Scientist: The target is a DUF4810 domain-containing protein from Caulobacteraceae: MIRKIASWGLVASAVLSLGACATPARFEWGGYEGALYTYVKKPDRRPGYRQTLETAIAKGRQTDRVAPGLLAELGYLYLEDGDTARAVPLFEEEMRRFPEAKPFMTNVIERAKAMTQTAEVKS

The starting antibody Fv, numbered sequentially along each chain, is: VH: QVQLVQSGAEVKKPGASVKVSCKGSGYTFTRNFMHWVRQAPGQRLEWIGEIYILLGITKYNQKFKGRVTLTVDISASTAYMELSSLRSEDTAVYYCARSEVGSGNDRFDIWGQGTLVTVSS VL: DVVMTQSPLSLPVTPGEPASISCRSSQSLLDDDGNNLLNWYLQKPGQSPQLLIYGASNRFSGVPDRFSGSGSGTDFTLKISRVEAEDVGVYYCMQSLELPYTFGQGTKVEIK

Predicted structure:
């Protein structure tokens, strides 16, 4: 295991960067709480809420800091639109990143697939 | 039937805290905001704050920020308002009132019966 | 804060006659979608407030047709076409455009 520049260079680098990036944010939330609040007050703001989720997820993927619940929330928006094909991969990614969500997400995925299969058989 | 039932009247001394409860019944508790509104004797109604029941997201009237805390117990279908550092001017009837998620216009369509809080030395 | 101003503050009426209550806001109550975020409540003696009108002009469920709301922007009116004894109490307008939500002073309607 390499302590890269931790003991020697990181002390100096940490001091120089303390005012900017000493402790990176654990998760990329991207304005989620504000967008959710706006959406629950005014449902016609759904496109803005979706955009906020998409932007936060994209940035979180680039930094490996996708916030817990955002993928599931976006998946739920697609599921409400009847787009199971887009919803299920998002639920699967949620439970890969956050194993504690696996029992809940597995249940949601099973229900989503069953509803699609039932609709195709009865159509 | 849809209703909000509040805890009983309270008498407090200055500097104390009060916690008022508001139990909802007859509707889906989590699909609502709970608002708190007070009315001092002979005065207009005054909005204190709101809580989005499902996620606990709060917004407060800045006048009360730092002294008021809104919480919920979803399993008991009950919302709470705690007001600390009580003063004589906090003597009022305190109401809970709900608004439905997604209305586009917060309107208080169901009100609790009110809880009289008296602050006296 | 948005200041809400009602007039008159006291309104004695004869049963069967009309009544009119004015509410003005210190800024426009139109939201981005062109809706007026102005609501009217009645507080009968000894009771909690009850919703009468929302969005300036929409009667809440169970509210009699003698109640109507009108206005836009900063000027709003609540009308009672024929006042009945059960209509006594204090009427409040409230804006729900921005936090904190604010109420008018109230208009006390009473039978003379």
């Amino acid at each position: 295991m390499i302590r890269k520049i931790a003991s020697w260079g990181l002390v100096a680098s940490a001091v120089l960067s303390l005012g900017a990036c000493a402790t990176p944010a654990r998760f990329e939330w991207g304005g989620y709480e504000g967008a959710l609040y706006t959406y629950v007050k005014k449902p016609d703001r759904r496109p803005g809420y979706r955009q906020t989720l998409e932007t936060a997820i994209a940035k979180g993927r680039q930094t490996d800091r996708v916030a817990p619940g955002l993928l599931a929330e976006l998946g739920y928006l697609y599921l409400e639109d009847g787009d199971t094909a887009r919803a299920v991969p998002l639920f699967e990614e949620e439970m890969r990143r956050f194993p504690e969500a696996k029992p809940f997400m597995t249940n949601v995925i099973e229900r989503a697939k069953a509803m699609t299969q039932t609709a195709e058989v009865k159509s | 039937q849809v209703q909000l039932v509040q805890s009983g009247a309270e008498v407090k001394k200055p500097g104390a805290s009060v916690k008022v409860s508001c139990k909802g019944s007859g509707y889906t508790f989590t699909r609502n905001f709970m608002h708190w509104v007070r009315q001092a004797p002979g005065q207009r109604l005054e909005w204190i704050g709101e809580i989005y029941i499902l996620l606990g997201i709060t917004k407060y009237n800045q006048k009360f920020k730092g002294r008021v805390t809104l919480t919920v117990d979803i399993s008991a279908s009950t919302a709470y308002m705690e007001l600390s550092s009580l003063r004589s001017e906090d003597t009022a009837v305190y109401y809970c009132a709900r608004s439905e998620v997604g209305s586009g216009n917060d309107r208080f369509d169901i009100w609790g019966q009110g809880t009289l809080v008296t602050v006296s030395s | 804060d948005v200041v809400m101003t009602q007039s008159p503050l006291s309104l004695p009426v004869t049963p069967g006659e009309p009544a009119s209550i004015s509410c003005r806001s210190s800024q426009s109550l139109l939201d981005d979608d062109g809706n007026n975020l102005l609501n009217w409540y009645l507080q009968k003696p000894g009771q909690s407030p009850q919703l009468l009108i929302y969005g300036a002009s929409n009667r809440f469920s169970g509210v009699p047709d003698r109640f109507s709301g009108s206005g836009s922007g900063t000027d709003f009116t609540l009308k009672i076409s024929r006042v009945e004894a059960e209509d006594v109490g204090v009427y409040y307008c409230m804006q729900s455009l921005e936090l904190p939500y604010t109420f008018g002073q109230g208009t006390k309607v009473e039978i003379k």

All structures and binding effects here are computed rather than measured.

What happens in the first step, with heavy-chain R31D/S103T and light-chain D33N?

Colleague: Heavy-chain R31 has no stable target contact, and S103 grazes target K41. Light-chain D33 forms a salt bridge with target R45 but sits near the negative D44. The edits are predicted to strengthen binding, so this becomes the incumbent, the design we build on.

The pose shifts. Heavy-chain D31 meets target L10, and T103 grazes target P43. Light-chain N33 and Y101 hydrogen-bond to target D44 and K41 respectively, while light-chain D31 loses its bridge to target K42. Replacing charge repulsion with a hydrogen bond plausibly helps, though no edit is isolated.

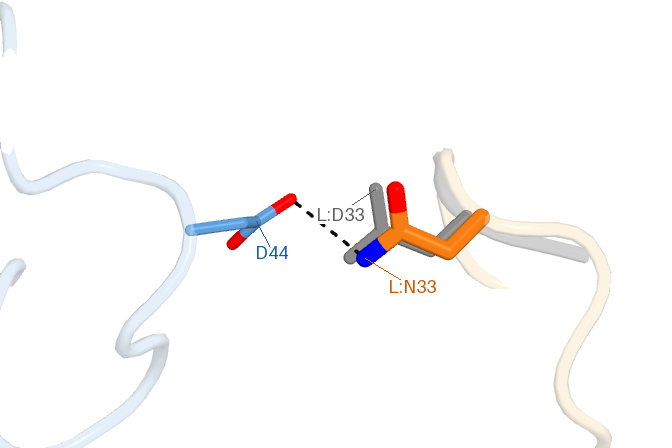
Light-chain D33N beside target D44, overlaid in the new pose, with the old side chain gray, the new one orange and the target blue. The close-ups each come from a single predicted structure, whose polar contacts are dashed; the text counts only contacts that most of the models share.

Scientist: What about heavy-chain L54I/D106L with light-chain D32T?

Colleague: Heavy-chain L54 rests against target S13. Heavy-chain D106 and light-chain D32 form salt bridges with target K41 and R45 respectively. The variant is a far poorer predicted binder, and the incumbent stays. No reliable pose emerges, perhaps because two positive target residues lose acidic partners at once.

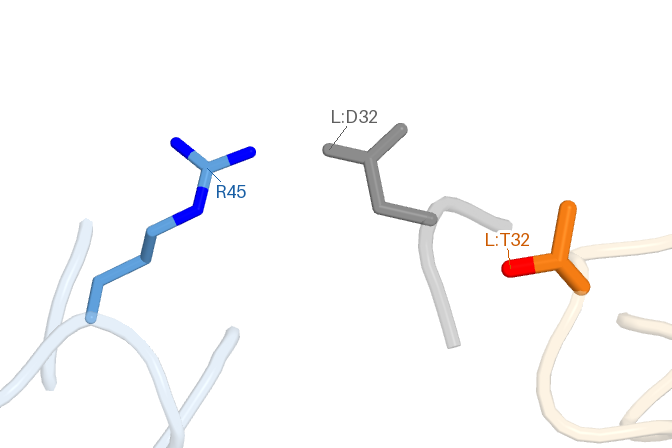
Light-chain D32T near target R45, overlaid on the earlier pose.

Scientist: And heavy-chain L55K alone?

Colleague: L55, in CDR-H2, lies against target L36. The predicted effect is positive, and the lysine is carried forward. It touches the same L36, as its long hydrocarbon stem allows, so the contacts at this step don't explain the gain.

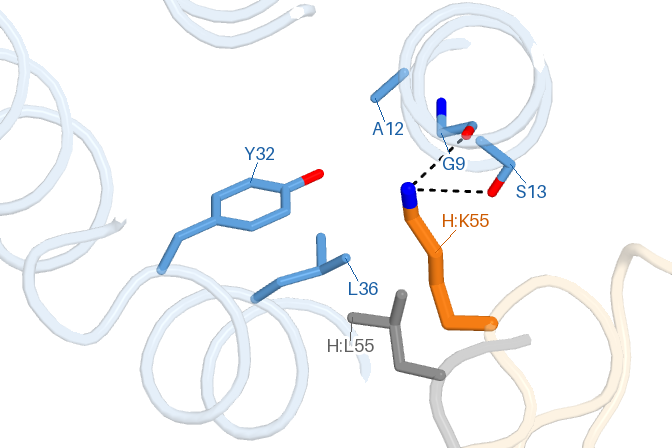
Heavy-chain L55K among target A12, S13, Y32 and L36.

Scientist: How does heavy-chain I57K/V101I with light-chain N33D fare?

Colleague: Heavy-chain I57 contacts target E33, V101 brushes target V40, and light-chain N33 hydrogen-bonds to target D44. This is expected to be a weaker binder, so it is set aside.

Yet heavy-chain K57 gains a salt bridge to target E33, I101 packs against target V40, and light-chain D33 pairs with target K42 and R45. The cost may lie in putting an acid back beside target D44, or in losing the bond from light-chain Y101 to target K41. Extra salt bridges need not improve an interface.

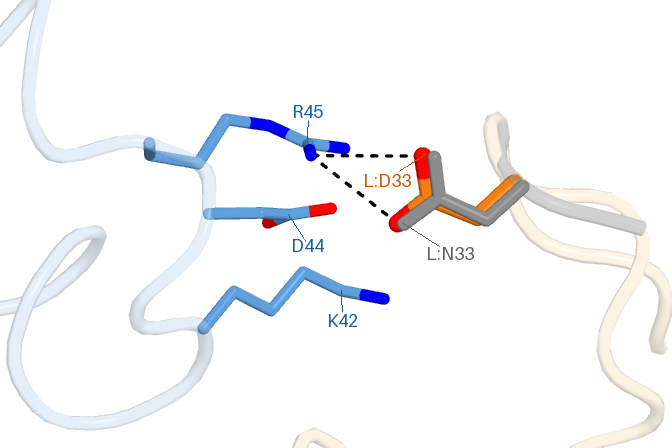
Light-chain N33D with target K42, D44 and R45, overlaid in the new pose.

Scientist: What comes of heavy-chain I53T/G102F with light-chain N35Y?

Colleague: Of these, only heavy-chain G102 in CDR-H3 has a steady contact, a backbone-to-backbone hydrogen bond with target V40. The result is a better predicted binder, and all three edits join the incumbent.

F102 keeps that bond and lays its ring against target Y39, V40 and P43. Nearby, heavy-chain V101 settles onto target V40, and G104 bonds to the backbone of target K41. The other edited residues still make no lasting contact, so covering this nonpolar patch is the likeliest explanation, though not a proven one.

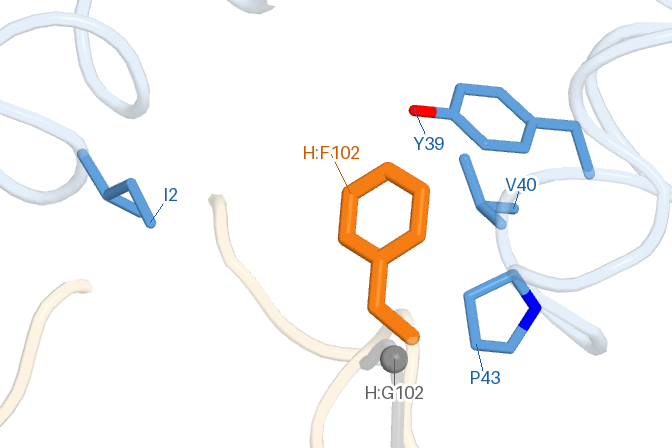
Heavy-chain G102F with target I2, Y39, V40 and P43.

Scientist: Then heavy-chain F102G with light-chain N33H/F60A?

Colleague: Heavy-chain F102 covers that patch, light-chain N33 bonds to target D44, and light-chain F60 has no regular target partner. These edits are predicted to weaken binding greatly and are dropped.

Light-chain H33 still bonds to target D44, and heavy-chain G102 retains its backbone bond. But the ring's packing disappears, along with the neighbouring heavy-chain V101 and G104 contacts. That supports a role for the phenylalanine, although the light-chain edits may contribute.

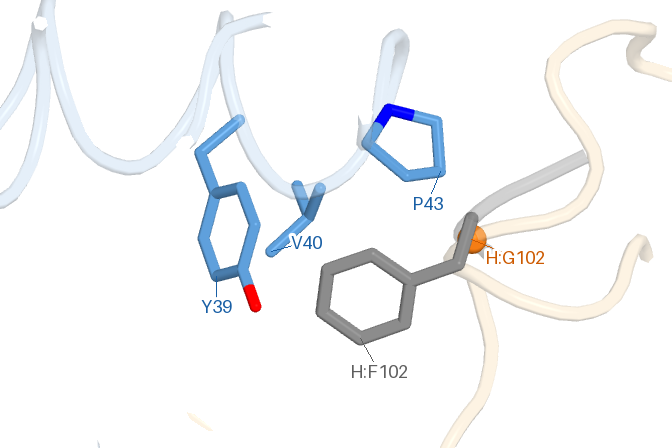
Heavy-chain F102G with target Y39, V40 and P43.

Scientist: What do heavy-chain L54Q/I57S and light-chain L99M do?

Colleague: Heavy-chain L54 and I57 sit against target S13 and E33, while light-chain L99 skims target Y37. The predicted effect is strongly negative, leaving the incumbent in place. The variant cannot be positioned with confidence. Making two hydrophobic CDR-H2 residues polar may remove useful packing.

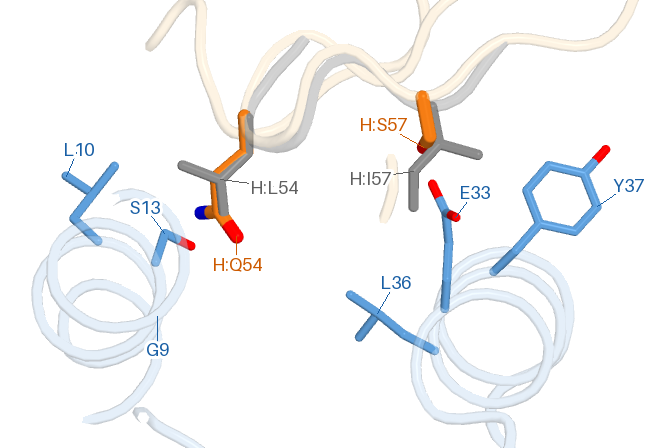
Heavy-chain L54Q/I57S on the earlier pose, near target L10, S13, E33, L36 and Y37.

Scientist: And heavy-chain L54H/K59W/T103Y?

Colleague: L54 contacts target S13, K59 lies along target Y37, and T103 lightly touches target K41 and P43. This is expected to be a much weaker binder and is not kept. There is no dependable pose to inspect. Three aromatic replacements may crowd the interface, but their effects can't be separated.

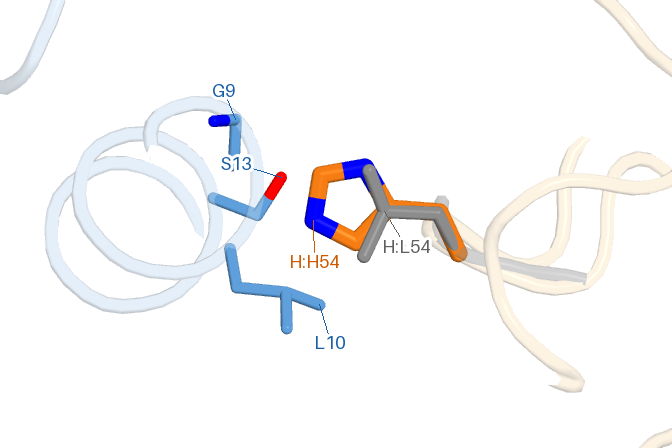
Heavy-chain L54H on the earlier pose, with target G9, L10 and S13.

Scientist: What about heavy-chain H35D/K55E with light-chain D32E?

Colleague: Heavy-chain H35 grazes target K41. In the current incumbent, heavy-chain K55 both touches target L36 and forms a salt bridge with target E73. Light-chain D32 pairs with target R45. The variant is a poorer predicted binder, so the incumbent holds.

Heavy-chain D35 has no stable contact, and E55 keeps target L36 but loses the bridge. Light-chain E32 reaches target K42 and R45, but also approaches D44. The lost bridge and the new repulsion are both plausible costs.

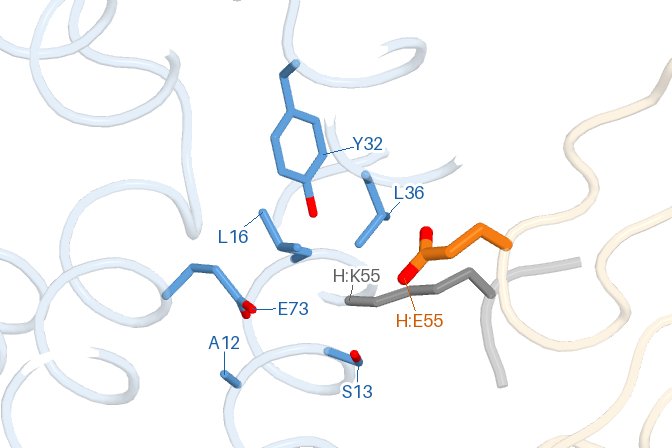
Heavy-chain K55E with target L16, Y32, L36 and E73.

Scientist: How about heavy-chain T30W/E50W/K55Y?

Colleague: T30 only brushes target L10, and K55 contacts target L36 and E73. E50 packs against and hydrogen-bonds to target Y37, and also pairs with target K41. The combination is predicted to weaken binding sharply and is discarded. It yields no trustworthy pose. Tryptophan cannot replace E50's charge, which makes that edit a suspect, though K55's charge goes too.

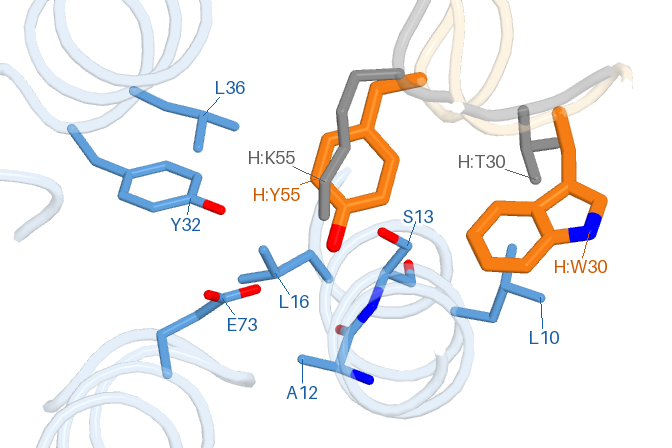
Heavy-chain T30W/K55Y on the earlier pose, near target L10, S13, Y32, L36 and E73.

Scientist: What does light-chain D32K do by itself?

Colleague: D32, in CDR-L1, holds the salt bridge to target R45. Reversing its charge gives a far poorer predicted binder, so the aspartate stays.

K32 finds no steady partner and the pose shifts. Heavy-chain F102 leaves target P43, and both heavy-chain G104 and light-chain Y101 lose their hydrogen bonds to target K41. The original bridge probably helps hold the wider interface in position.

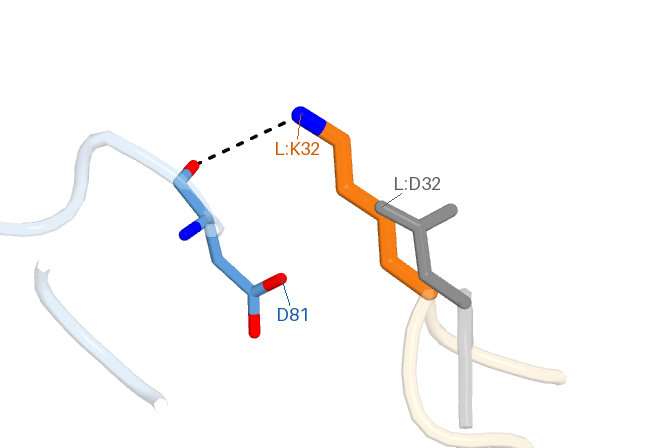
Light-chain D32K with target D81, overlaid in the new pose.

Scientist: And heavy-chain V101N?

Colleague: V101 nestles against target V40. The predicted effect is negative and large, and valine is retained. Asparagine scarcely reaches V40, and heavy-chain F102 loses target P43. A polar amide seems poorly suited to this hydrophobic contact, which may also support the adjacent ring.

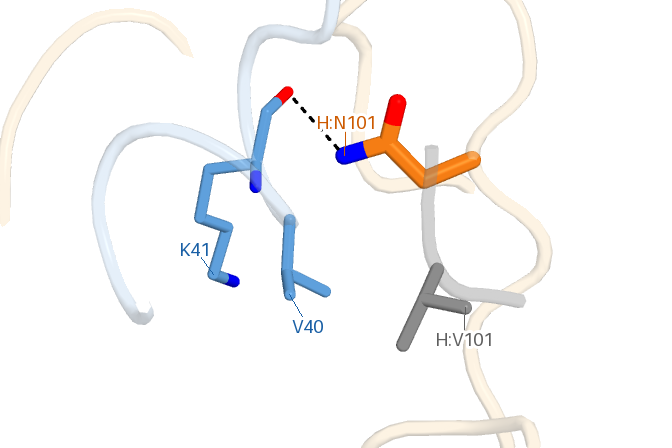
Heavy-chain V101N with target V40 and K41, overlaid in the new pose.

Scientist: What happens with heavy-chain F33Y?

Colleague: F33, in CDR-H1, packs among target Y37, V40 and K41. The variant is expected to be a far weaker binder, and the incumbent stands. No convincing pose is found. Tyrosine adds only a hydroxyl, which suggests that this site lacks either room or a hydrogen-bond partner for it.

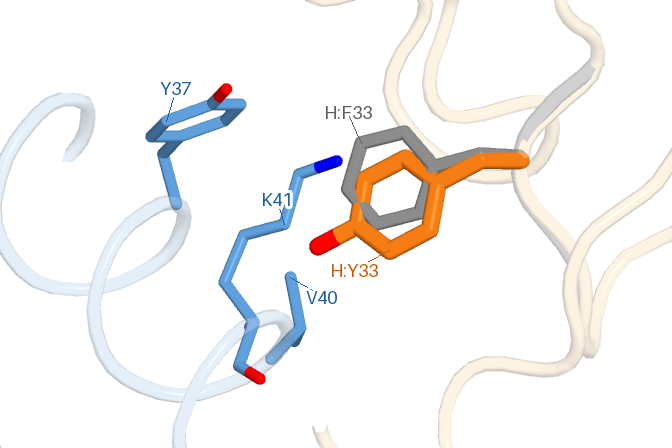
Heavy-chain F33Y on the earlier pose, with target Y37, V40 and K41.

Scientist: And heavy-chain N105Q?

Colleague: N105, in CDR-H3, makes only glancing contact with target K41. The edit is predicted to weaken binding and is left out. The longer glutamine has no persistent target contact, and so small a difference doesn't clearly explain the result.

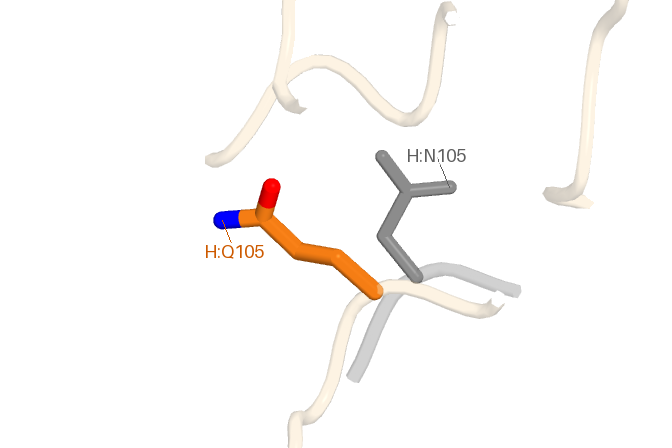
Heavy-chain N105Q, with no target residue close enough to be drawn.

Scientist: What about heavy-chain Y52K?

Colleague: Y52, in CDR-H2, rests on target V40. The predicted effect is strongly negative, so tyrosine remains. The pose becomes too uncertain to read contacts from. A flexible, charged side chain probably substitutes poorly for a broad ring against valine.

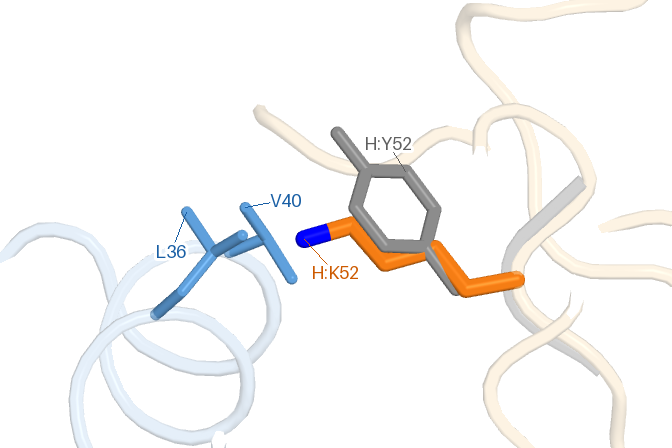
Heavy-chain Y52K on the earlier pose, with target L36 and V40.

Scientist: Which design comes out best overall?

Colleague: The incumbent from step five, carrying heavy-chain R31D/I53T/L55K/G102F/S103T and light-chain D33N/N35Y. It is a far better predicted binder than the start, with a confidently modelled interface.

Its sequence is: VH: QVQLVQSGAEVKKPGASVKVSCKGSGYTFTDNFMHWVRQAPGQRLEWIGEIYTLKGITKYNQKFKGRVTLTVDISASTAYMELSSLRSEDTAVYYCARSEVFTGNDRFDIWGQGTLVTVSS VL: DVVMTQSPLSLPVTPGEPASISCRSSQSLLDDNGYNLLNWYLQKPGQSPQLLIYGASNRFSGVPDRFSGSGSGTDFTLKISRVEAEDVGVYYCMQSLELPYTFGQGTKVEIK

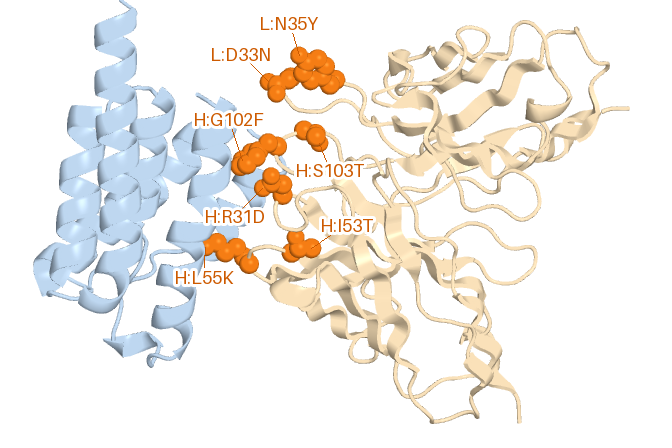
The final complex, with the target pale blue, the binder pale orange and side chains that differ from the start as orange spheres.

Scientist: So what does this target want from a binder?

Colleague: The predictions favor hydrophobic and aromatic packing around target V40 and its neighbours Y37, Y39 and P43, supplied by heavy-chain F33, Y52, V101 and F102. Backbone hydrogen bonds from heavy-chain F102 and G104 accompany it. Heavy-chain L54, I57 and K59 extend the packing, though none is edited alone.

They also favor matched polar partners. Target K41 takes the acids of heavy-chain E50 and D106 plus a hydrogen bond from light-chain Y101, and target R45 takes light-chain D32. Neutral light-chain N33 appears to suit target D44, while heavy-chain K55 offers a stem for target L36 and a positive tip for target E73.

They argue against polar replacements around target V40, even one added hydroxyl on heavy-chain F33, and against reversing the charge facing target R45. An acid close to target D44 also looks worth avoiding, even when it brings new salt bridges.